Q: The target is a TOBE domain-containing protein from Burkholderia: LAEFIGSTNLFEGRVVEDEPDHIFVESDDLEARMYVSHGVTGPLGMPVGISVRPERVHVSREKPGTKHNWARGVVTDIAYMGSYSLYHVRLPSGKTVVSNLSSSHLMNDNAPAWNDDVFVSWSPASGVVLTQ
The starting nanobody, numbered sequentially, is: EVQLVESGGGLVQPGGSLRLSCVGSGRTSHISEMGWYRQAPGQEPEFLARIGRRGTTEYADSVKGRFTISRDLAKSTVYLQMDYLKPEDTAVYYCNAEIIMSDPDAWGQGTQVTVSS

Modelled complex:
Amino acid sequence: LAEFIGSTNLFEGRVVEDEPDHIFVESDDLEARMYVSHGVTGPLGMPVGISVRPERVHVSREKPGTKHNWARGVVTDIAYMGSYSLYHVRLPSGKTVVSNLSSSHLMNDNAPAWNDDVFVSWSPASGVVLTQ
Amino acid sequence: EVQLVESGGGLVQPGGSLRLSCVGSGRTSHISEMGWYRQAPGQEPEFLARIGRRGTTEYADSVKGRFTISRDLAKSTVYLQMDYLKPEDTAVYYCNAEIIMSDPDAWGQGTQVTVSS
Repeated sequence: LAEFIGSTNLFEGRVVEDEPDHIFVESDDLEARMYVSHGVTGPLGMPVGISVRPERVHVSREKPGTKHNWARGVVTDIAYMGSYSLYHVRLPSGKTVVSNLSSSHLMNDNAPAWNDDVFVSWSPASGVVLTQ
Repeated sequence: EVQLVESGGGLVQPGGSLRLSCVGSGRTSHISEMGWYRQAPGQEPEFLARIGRRGTTEYADSVKGRFTISRDLAKSTVYLQMDYLKPEDTAVYYCNAEIIMSDPDAWGQGTQVTVSS
């Protein structure tokens, strides 16, 4: 089994809305429906996975602006990797979301610390739809 | 568009209870979170409570233990049960809904709560 730690965040769910410019996916991992700017071929209710790479996930103590998917969580681990840090954020569901935060963000003094309450966020285009 | 309508405000004596309701209509499938805020004259709006689609709640410290937020997803309705009311709870109470990928949030018109003997 290939190690998926740090390679992607996988949200399993079902398609609950399918419009020309987006889909909504409901996942037990998230409080809100996920907005994905990529369509699928298949009926409403079909199971899907949504893959979001750690480098596409942002972590901040401040709520993201509009046009982002987001979830609240708590920083449970930070692994230093040299040019970036891997942040682990636990959501209320128990899901852990992983984010790459570059060293330039770490020098900003606003970088989240262990045990902080934070938001994880990603754009509609960052979700890759996986069917089957 | 999402429209929100609050009800249940009124005059109550200190120590009393009120239950506020907020009914959403329109594109309610786009709502991510719903919550309650209040604003007394000359003050900034104060966050009170919020509830997510799966029922996760958060409360401001000022009301924790006295206020309870709940919801009925089928009716697109959120409630705020307010117990042990104090004169300092006097304010206009607003329902708020965060709308997925939209700016700004949806807000109700507000309902007055007055706690006075």

A: Every structure and effect on binding here comes from computation, not experiment.

Q: Is the p.Thr56Lys design a weaker or stronger partner for the target?

A: Weaker, the prediction suggests. Threonine hydrogen-bonds to target Glu31. Lysine still rests against target Glu31 and Pro92, but loses that bond and forms no salt bridge despite its complementary charge.

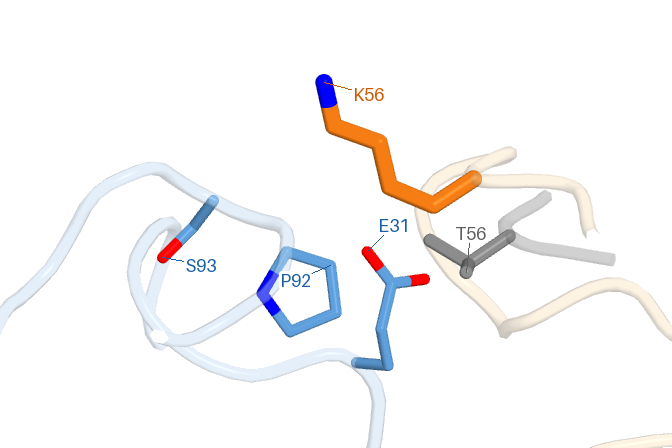
The p.Thr56Lys site, with the old side chain gray, the new one orange, and target Glu31, Pro92 and Ser93 blue. Only one of the repeated predictions is pictured each time, with dashes for its possible hydrogen bonds; the description keeps to bonds found in a majority of the models.

Q: Characterise the outcome of p.Glu33Asp.

A: Predicted binding is about unchanged, so the start remains the reference. The shorter aspartate keeps the salt bridge to target Arg72, though it no longer lies against target Trp70.

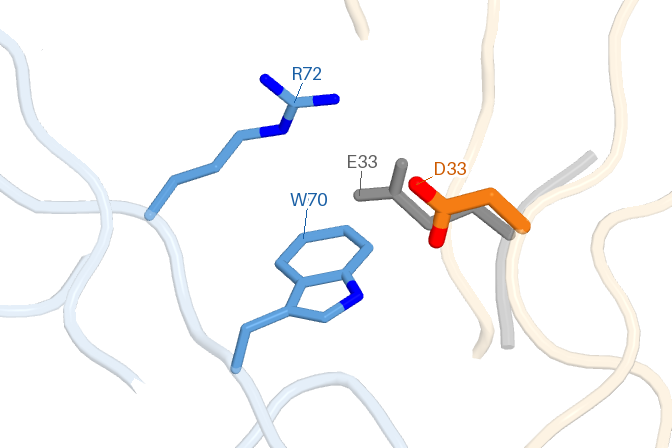
The p.Glu33Asp site with target Trp70 and Arg72.

Q: Does p.Ser32Ala with p.Met101Phe lose or gain affinity?

A: It loses predicted affinity. Binder Ala32 settles against target Ala32 and Trp70, which serine only grazes. Phenylalanine keeps most of methionine's contacts but misses target Asn69. A rigid ring may fit less well, though neither mutation is isolated.

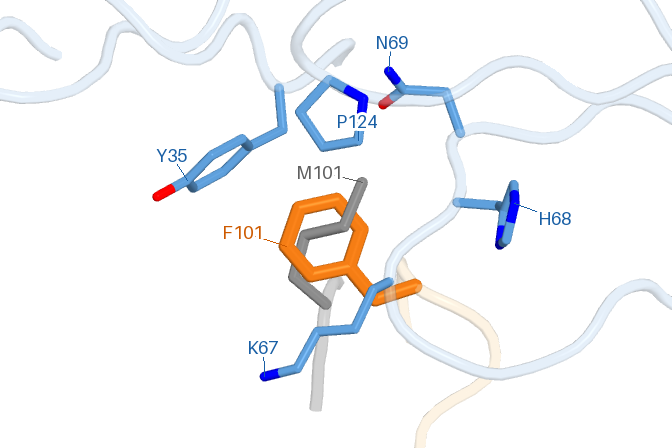
The p.Met101Phe site with target Tyr35, Asn69 and Pro124.

Q: Is p.Ile99Phe an upgrade?

A: Yes, a predicted upgrade, and it becomes the reference. Isoleucine has no consistent target contact, whereas phenylalanine's backbone hydrogen-bonds to target Trp70. Binder Ser102 also gains bonds to the target backbone at Pro64 and Thr66, so the ring may act indirectly, by shaping CDR3.

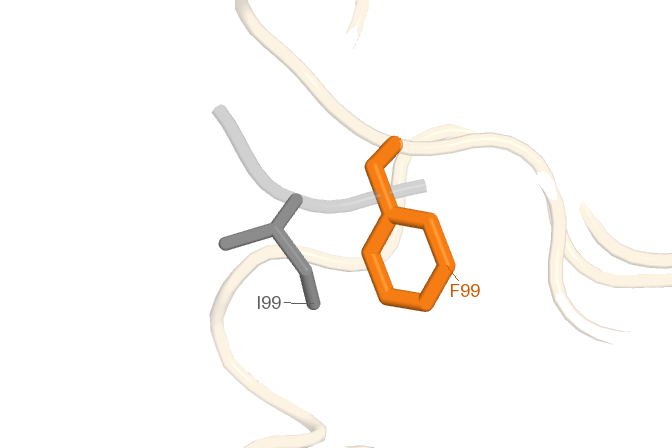
The p.Ile99Phe site, with no target residue near enough to show.

Q: Before I order p.Thr56Lys on this new reference, does it hurt binding?

A: Yes, modelled binding suffers again. The hydrogen bond to target Glu31 goes, now along with the contact with target Pro92. Threonine's short reach and hydroxyl seem to suit this spot.

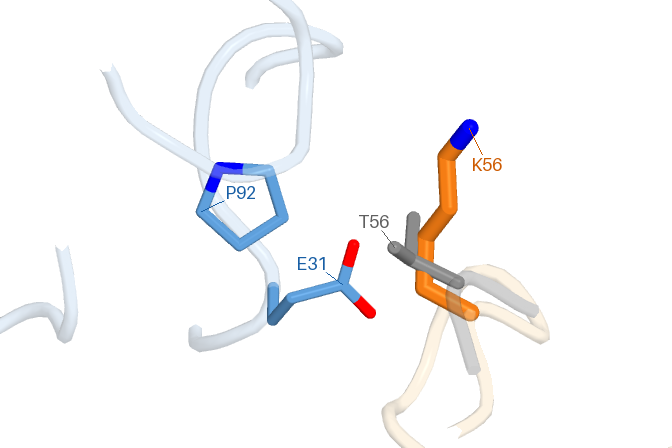
The p.Thr56Lys site with target Glu31 and Pro92.

Q: Does p.Asp105Trp make a weaker or stronger partner?

A: Weaker, by prediction. Aspartate forms a salt bridge with target Lys63, while tryptophan finds no lasting contact. Its bulk apparently cannot replace the charge pair.

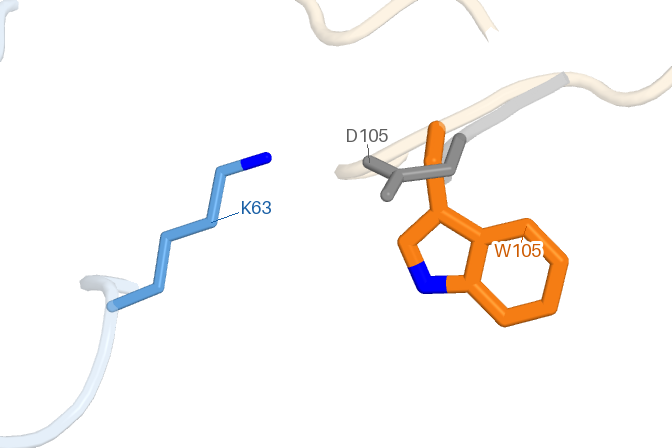
The p.Asp105Trp site with target Lys63.

Q: How would you characterise p.Arg54Tyr?

A: Impaired binding is predicted. Tyrosine adds a hydrogen bond to the backbone of target Ser27 and touches target Leu30, but gives up arginine's salt bridge to target Asp28. This acidic loop probably prefers a positive neighbour.

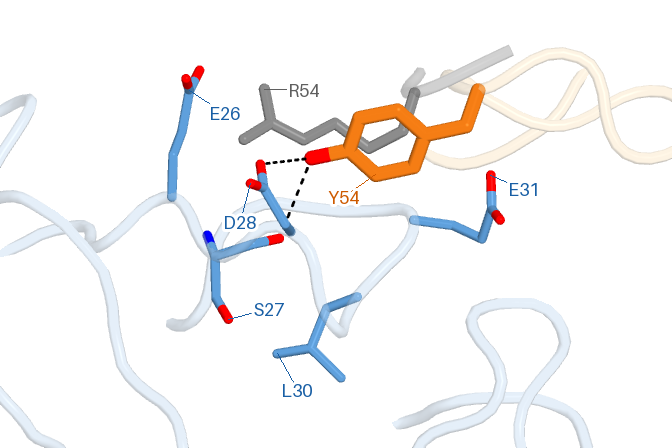
The p.Arg54Tyr site with target Ser27, Asp28 and Leu30.

Q: Is affinity lost or gained with p.Ser29Tyr plus p.Arg54Lys?

A: Neither, as computed, and the reference stands. Tyrosine lies against and hydrogen-bonds to target Arg33, which serine scarcely reaches, while lysine preserves the bridge to target Asp28. Losses elsewhere, including binder Asp103's bridge to target Lys67, may offset the gains.

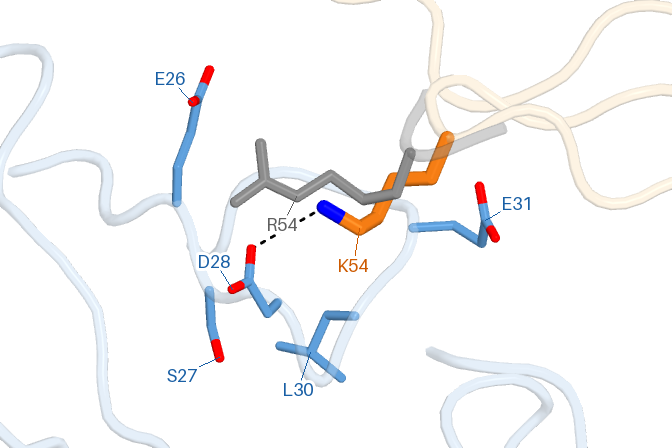
The p.Arg54Lys site with target Asp28 and Glu31.

Q: Does p.Met101Gln count as an upgrade?

A: No, a predicted downgrade. Methionine nestles among target Tyr35, Lys67, His68, Asn69 and Pro124. Glutamine hydrogen-bonds to Asn69 but loses His68 and Pro124, suggesting that nonpolar packing matters more here.

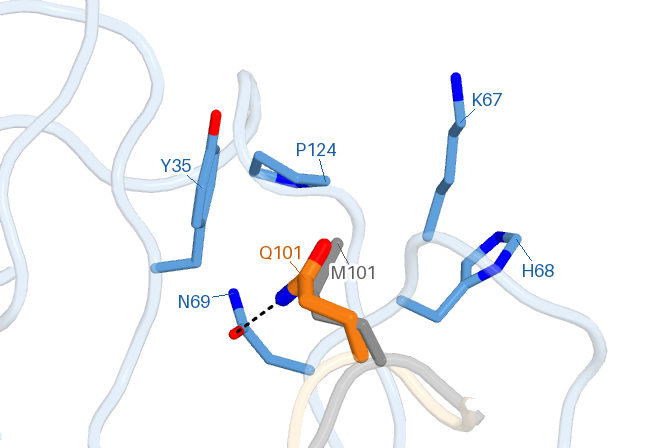
The p.Met101Gln site with target Tyr35, His68, Asn69 and Pro124.

Q: Would p.Arg53Tyr hurt binding?

A: Yes, binding is expected to suffer. Tyrosine removes a positive charge beside target Arg33 and hydrogen-bonds to both that residue and target Glu26. These changes look favorable, so the local contacts don't explain the result.

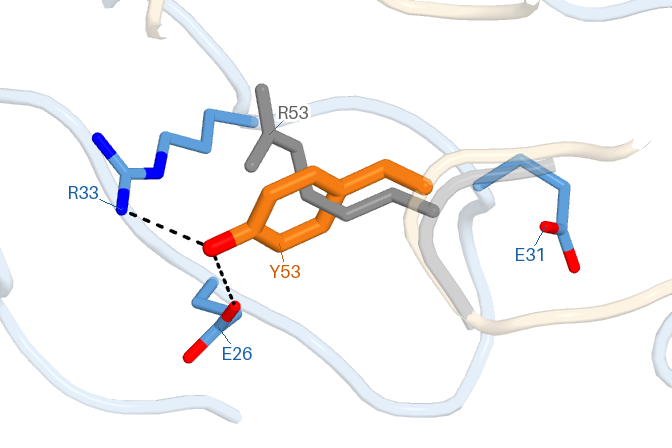
The p.Arg53Tyr site with target Glu26 and Arg33.

Q: Is the p.Met101Asn design weaker or stronger?

A: Far weaker, in the model. Asparagine makes backbone-to-backbone bonds with target Lys67 and His68, but all of methionine's packing disappears. It is probably too short and polar to fill the space.

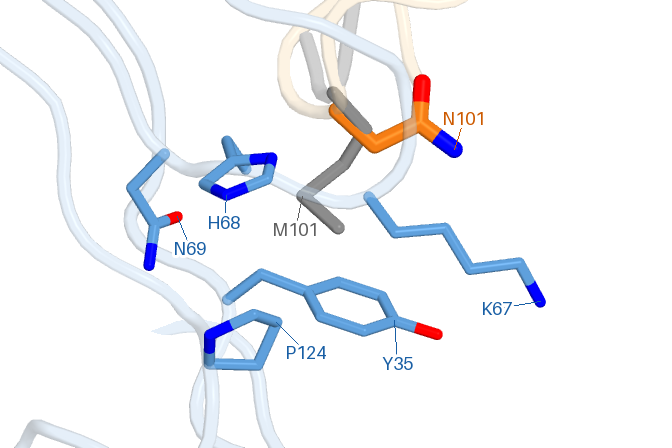
The p.Met101Asn site with target Tyr35, Lys67, His68 and Pro124.

Q: Characterise p.Arg53Asn together with p.Arg54Lys.

A: Predicted binding improves, and both join the reference. Binder Asn53 removes the like charge near target Arg33 and hydrogen-bonds with target Glu31. Binder Lys54 trades the bridge to target Asp28 for bonds to the target backbone at Ser27 and Leu30. Neither mutation can be credited alone.

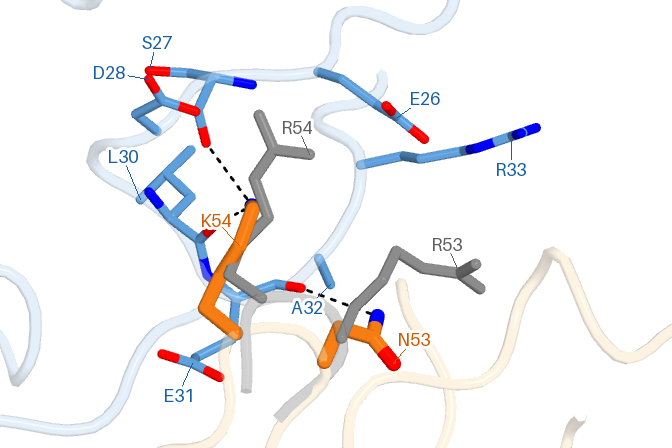
The p.Arg53Asn and p.Arg54Lys sites with target Ser27, Asp28, Leu30, Glu31 and Arg33.

Q: Does p.Gly55Asp with p.Ser102Gln lose or gain affinity?

A: It loses a great deal of predicted affinity. In the reference, glycine brushes target Glu31 and serine bonds to the target backbone at Pro64 and Gly65. The new design cannot be placed reliably, so charge repulsion or crowding is only a guess.

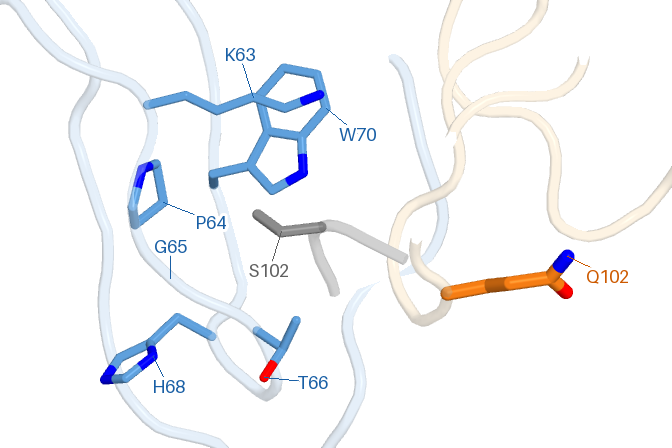
The p.Ser102Gln site, overlaid on the reference pose, with target Pro64, Gly65 and Trp70.

Q: Is p.Ile100Asp an upgrade?

A: Yes, a computed upgrade, and it is carried forward. Isoleucine touches only target Phe24. Aspartate keeps that contact and reaches target Ala32 and Arg33, bonding to the arginine's backbone and pairing with its charge, which plausibly explains the gain.

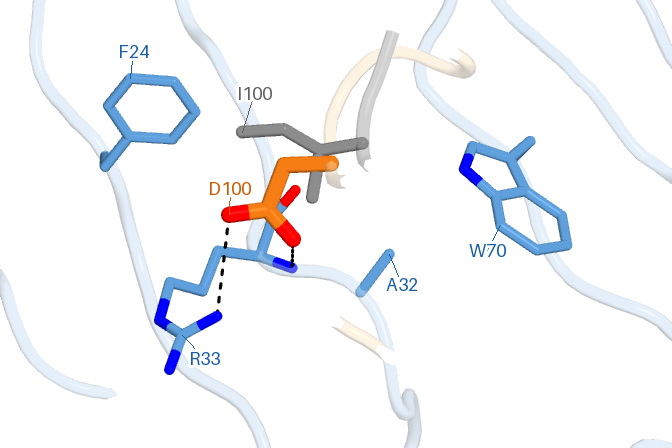
The p.Ile100Asp site with target Phe24, Ala32 and Arg33.

Q: Before p.Ser102His goes on my order sheet, does it hurt?

A: Yes, predicted binding suffers. Histidine keeps serine's contacts with target Pro64 and Trp70 and adds target Lys63. Nearby, binder Asp103 swaps a bond to target Thr66 for a bridge to target Lys67. These contacts offer no clear explanation.

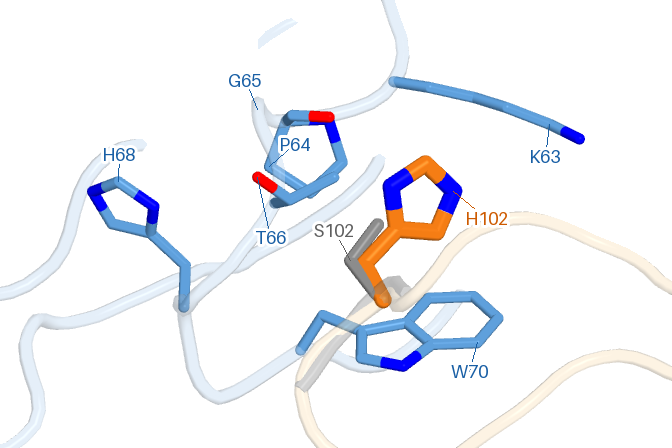
The p.Ser102His site with target Lys63, Pro64 and Trp70.

Q: Do p.Ser29Val and p.Glu33Asp make a weaker or stronger partner?

A: Much weaker, the model indicates. In the reference, serine skims target Arg33, while glutamate touches target Glu31 and bridges to target Arg72. No dependable arrangement emerges for the pair. Although p.Glu33Asp alone is about neutral in the starting design, the background differs, so valine cannot simply take the blame.

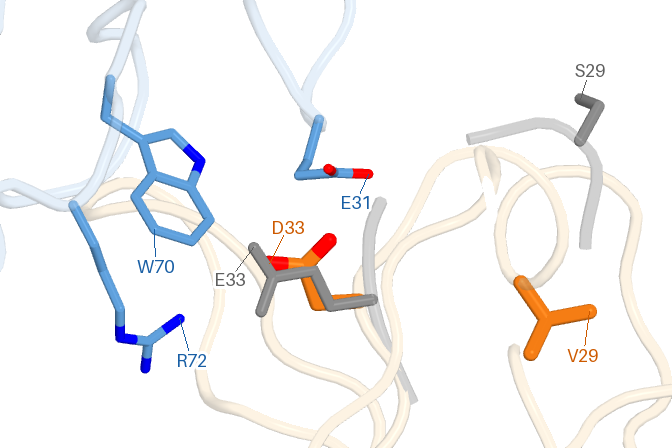
The p.Ser29Val and p.Glu33Asp sites, overlaid on the reference pose, with target Glu31, Trp70 and Arg72.

Q: What is the outcome of p.His30Arg with p.Met101Gln?

A: Impaired binding, as modelled. Arginine turns a hydrogen bond with target Glu17 into a salt bridge, but glutamine loses packing against target Lys67, His68, Asn69 and Pro124. That echoes p.Met101Gln alone and leaves arginine's own effect unknown.

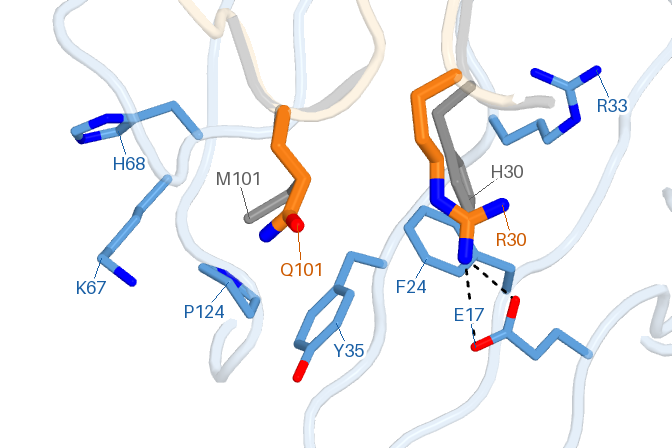
The p.His30Arg and p.Met101Gln sites with target Glu17, Phe24, Tyr35 and Pro124.

Q: Does p.Asp100Asn lose or gain affinity?

A: Predicted affinity falls sharply. Asparagine is similar in size but neutral, and it loses the contacts with target Phe24, Ala32 and Arg33, making only a bond from its backbone to target Trp70. The negative charge appears to hold this position in place.

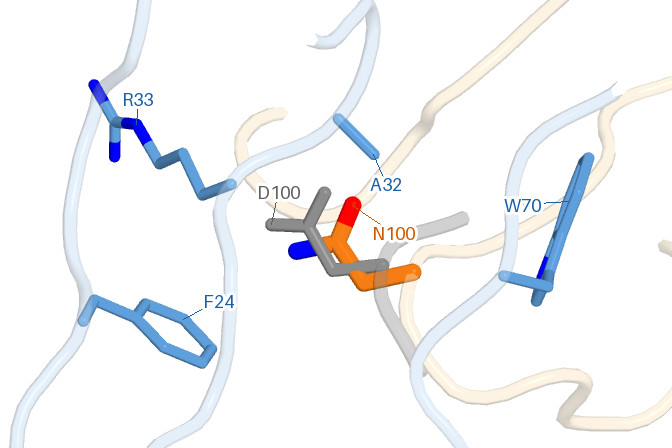
The p.Asp100Asn site with target Phe24, Ala32, Arg33 and Trp70.

Q: Which design is best overall?

A: The one carrying p.Arg53Asn, p.Arg54Lys, p.Ile99Phe and p.Ile100Asp, which has a confidently modelled interface and far better predicted binding than the start: EVQLVESGGGLVQPGGSLRLSCVGSGRTSHISEMGWYRQAPGQEPEFLARIGNKGTTEYADSVKGRFTISRDLAKSTVYLQMDYLKPEDTAVYYCNAEFDMSDPDAWGQGTQVTVSS

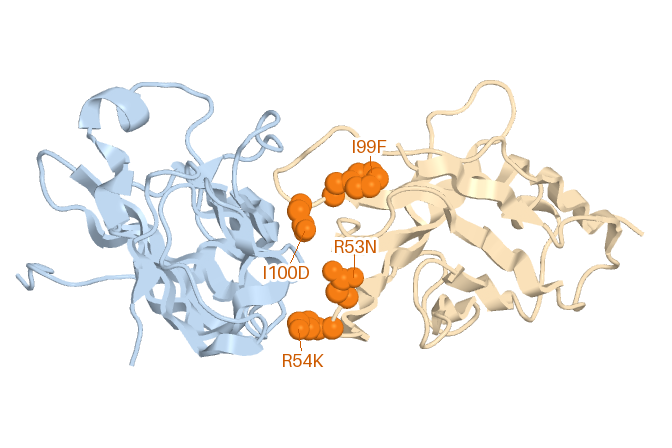
The whole final complex, with the target pale blue, the binder pale orange and the mutated side chains as orange spheres.

Q: What does this target want from a binder?

A: In CDR3, the predictions favor phenylalanine at 99, a negative charge at 100 facing target Arg33, and a long, flexible, nonpolar methionine at 101 against target Tyr35 and Pro124. They also favor a small serine at 102 and an acid at 105 for target Lys63.

In CDR2, they favor asparagine at 53 combined with lysine at 54, which in the final model bridges to target Glu26 and Asp28, plus threonine at 56 for target Glu31. In CDR1, an acid at 33 pairs with target Arg72.

They argue against polar amides at 101, neutralising 100, lysine at 56, and the aromatic replacements tried at 53, 54, 102 and 105. Extra hydrogen bonds alone are a poor guide, since several designs gain them and still lose predicted affinity.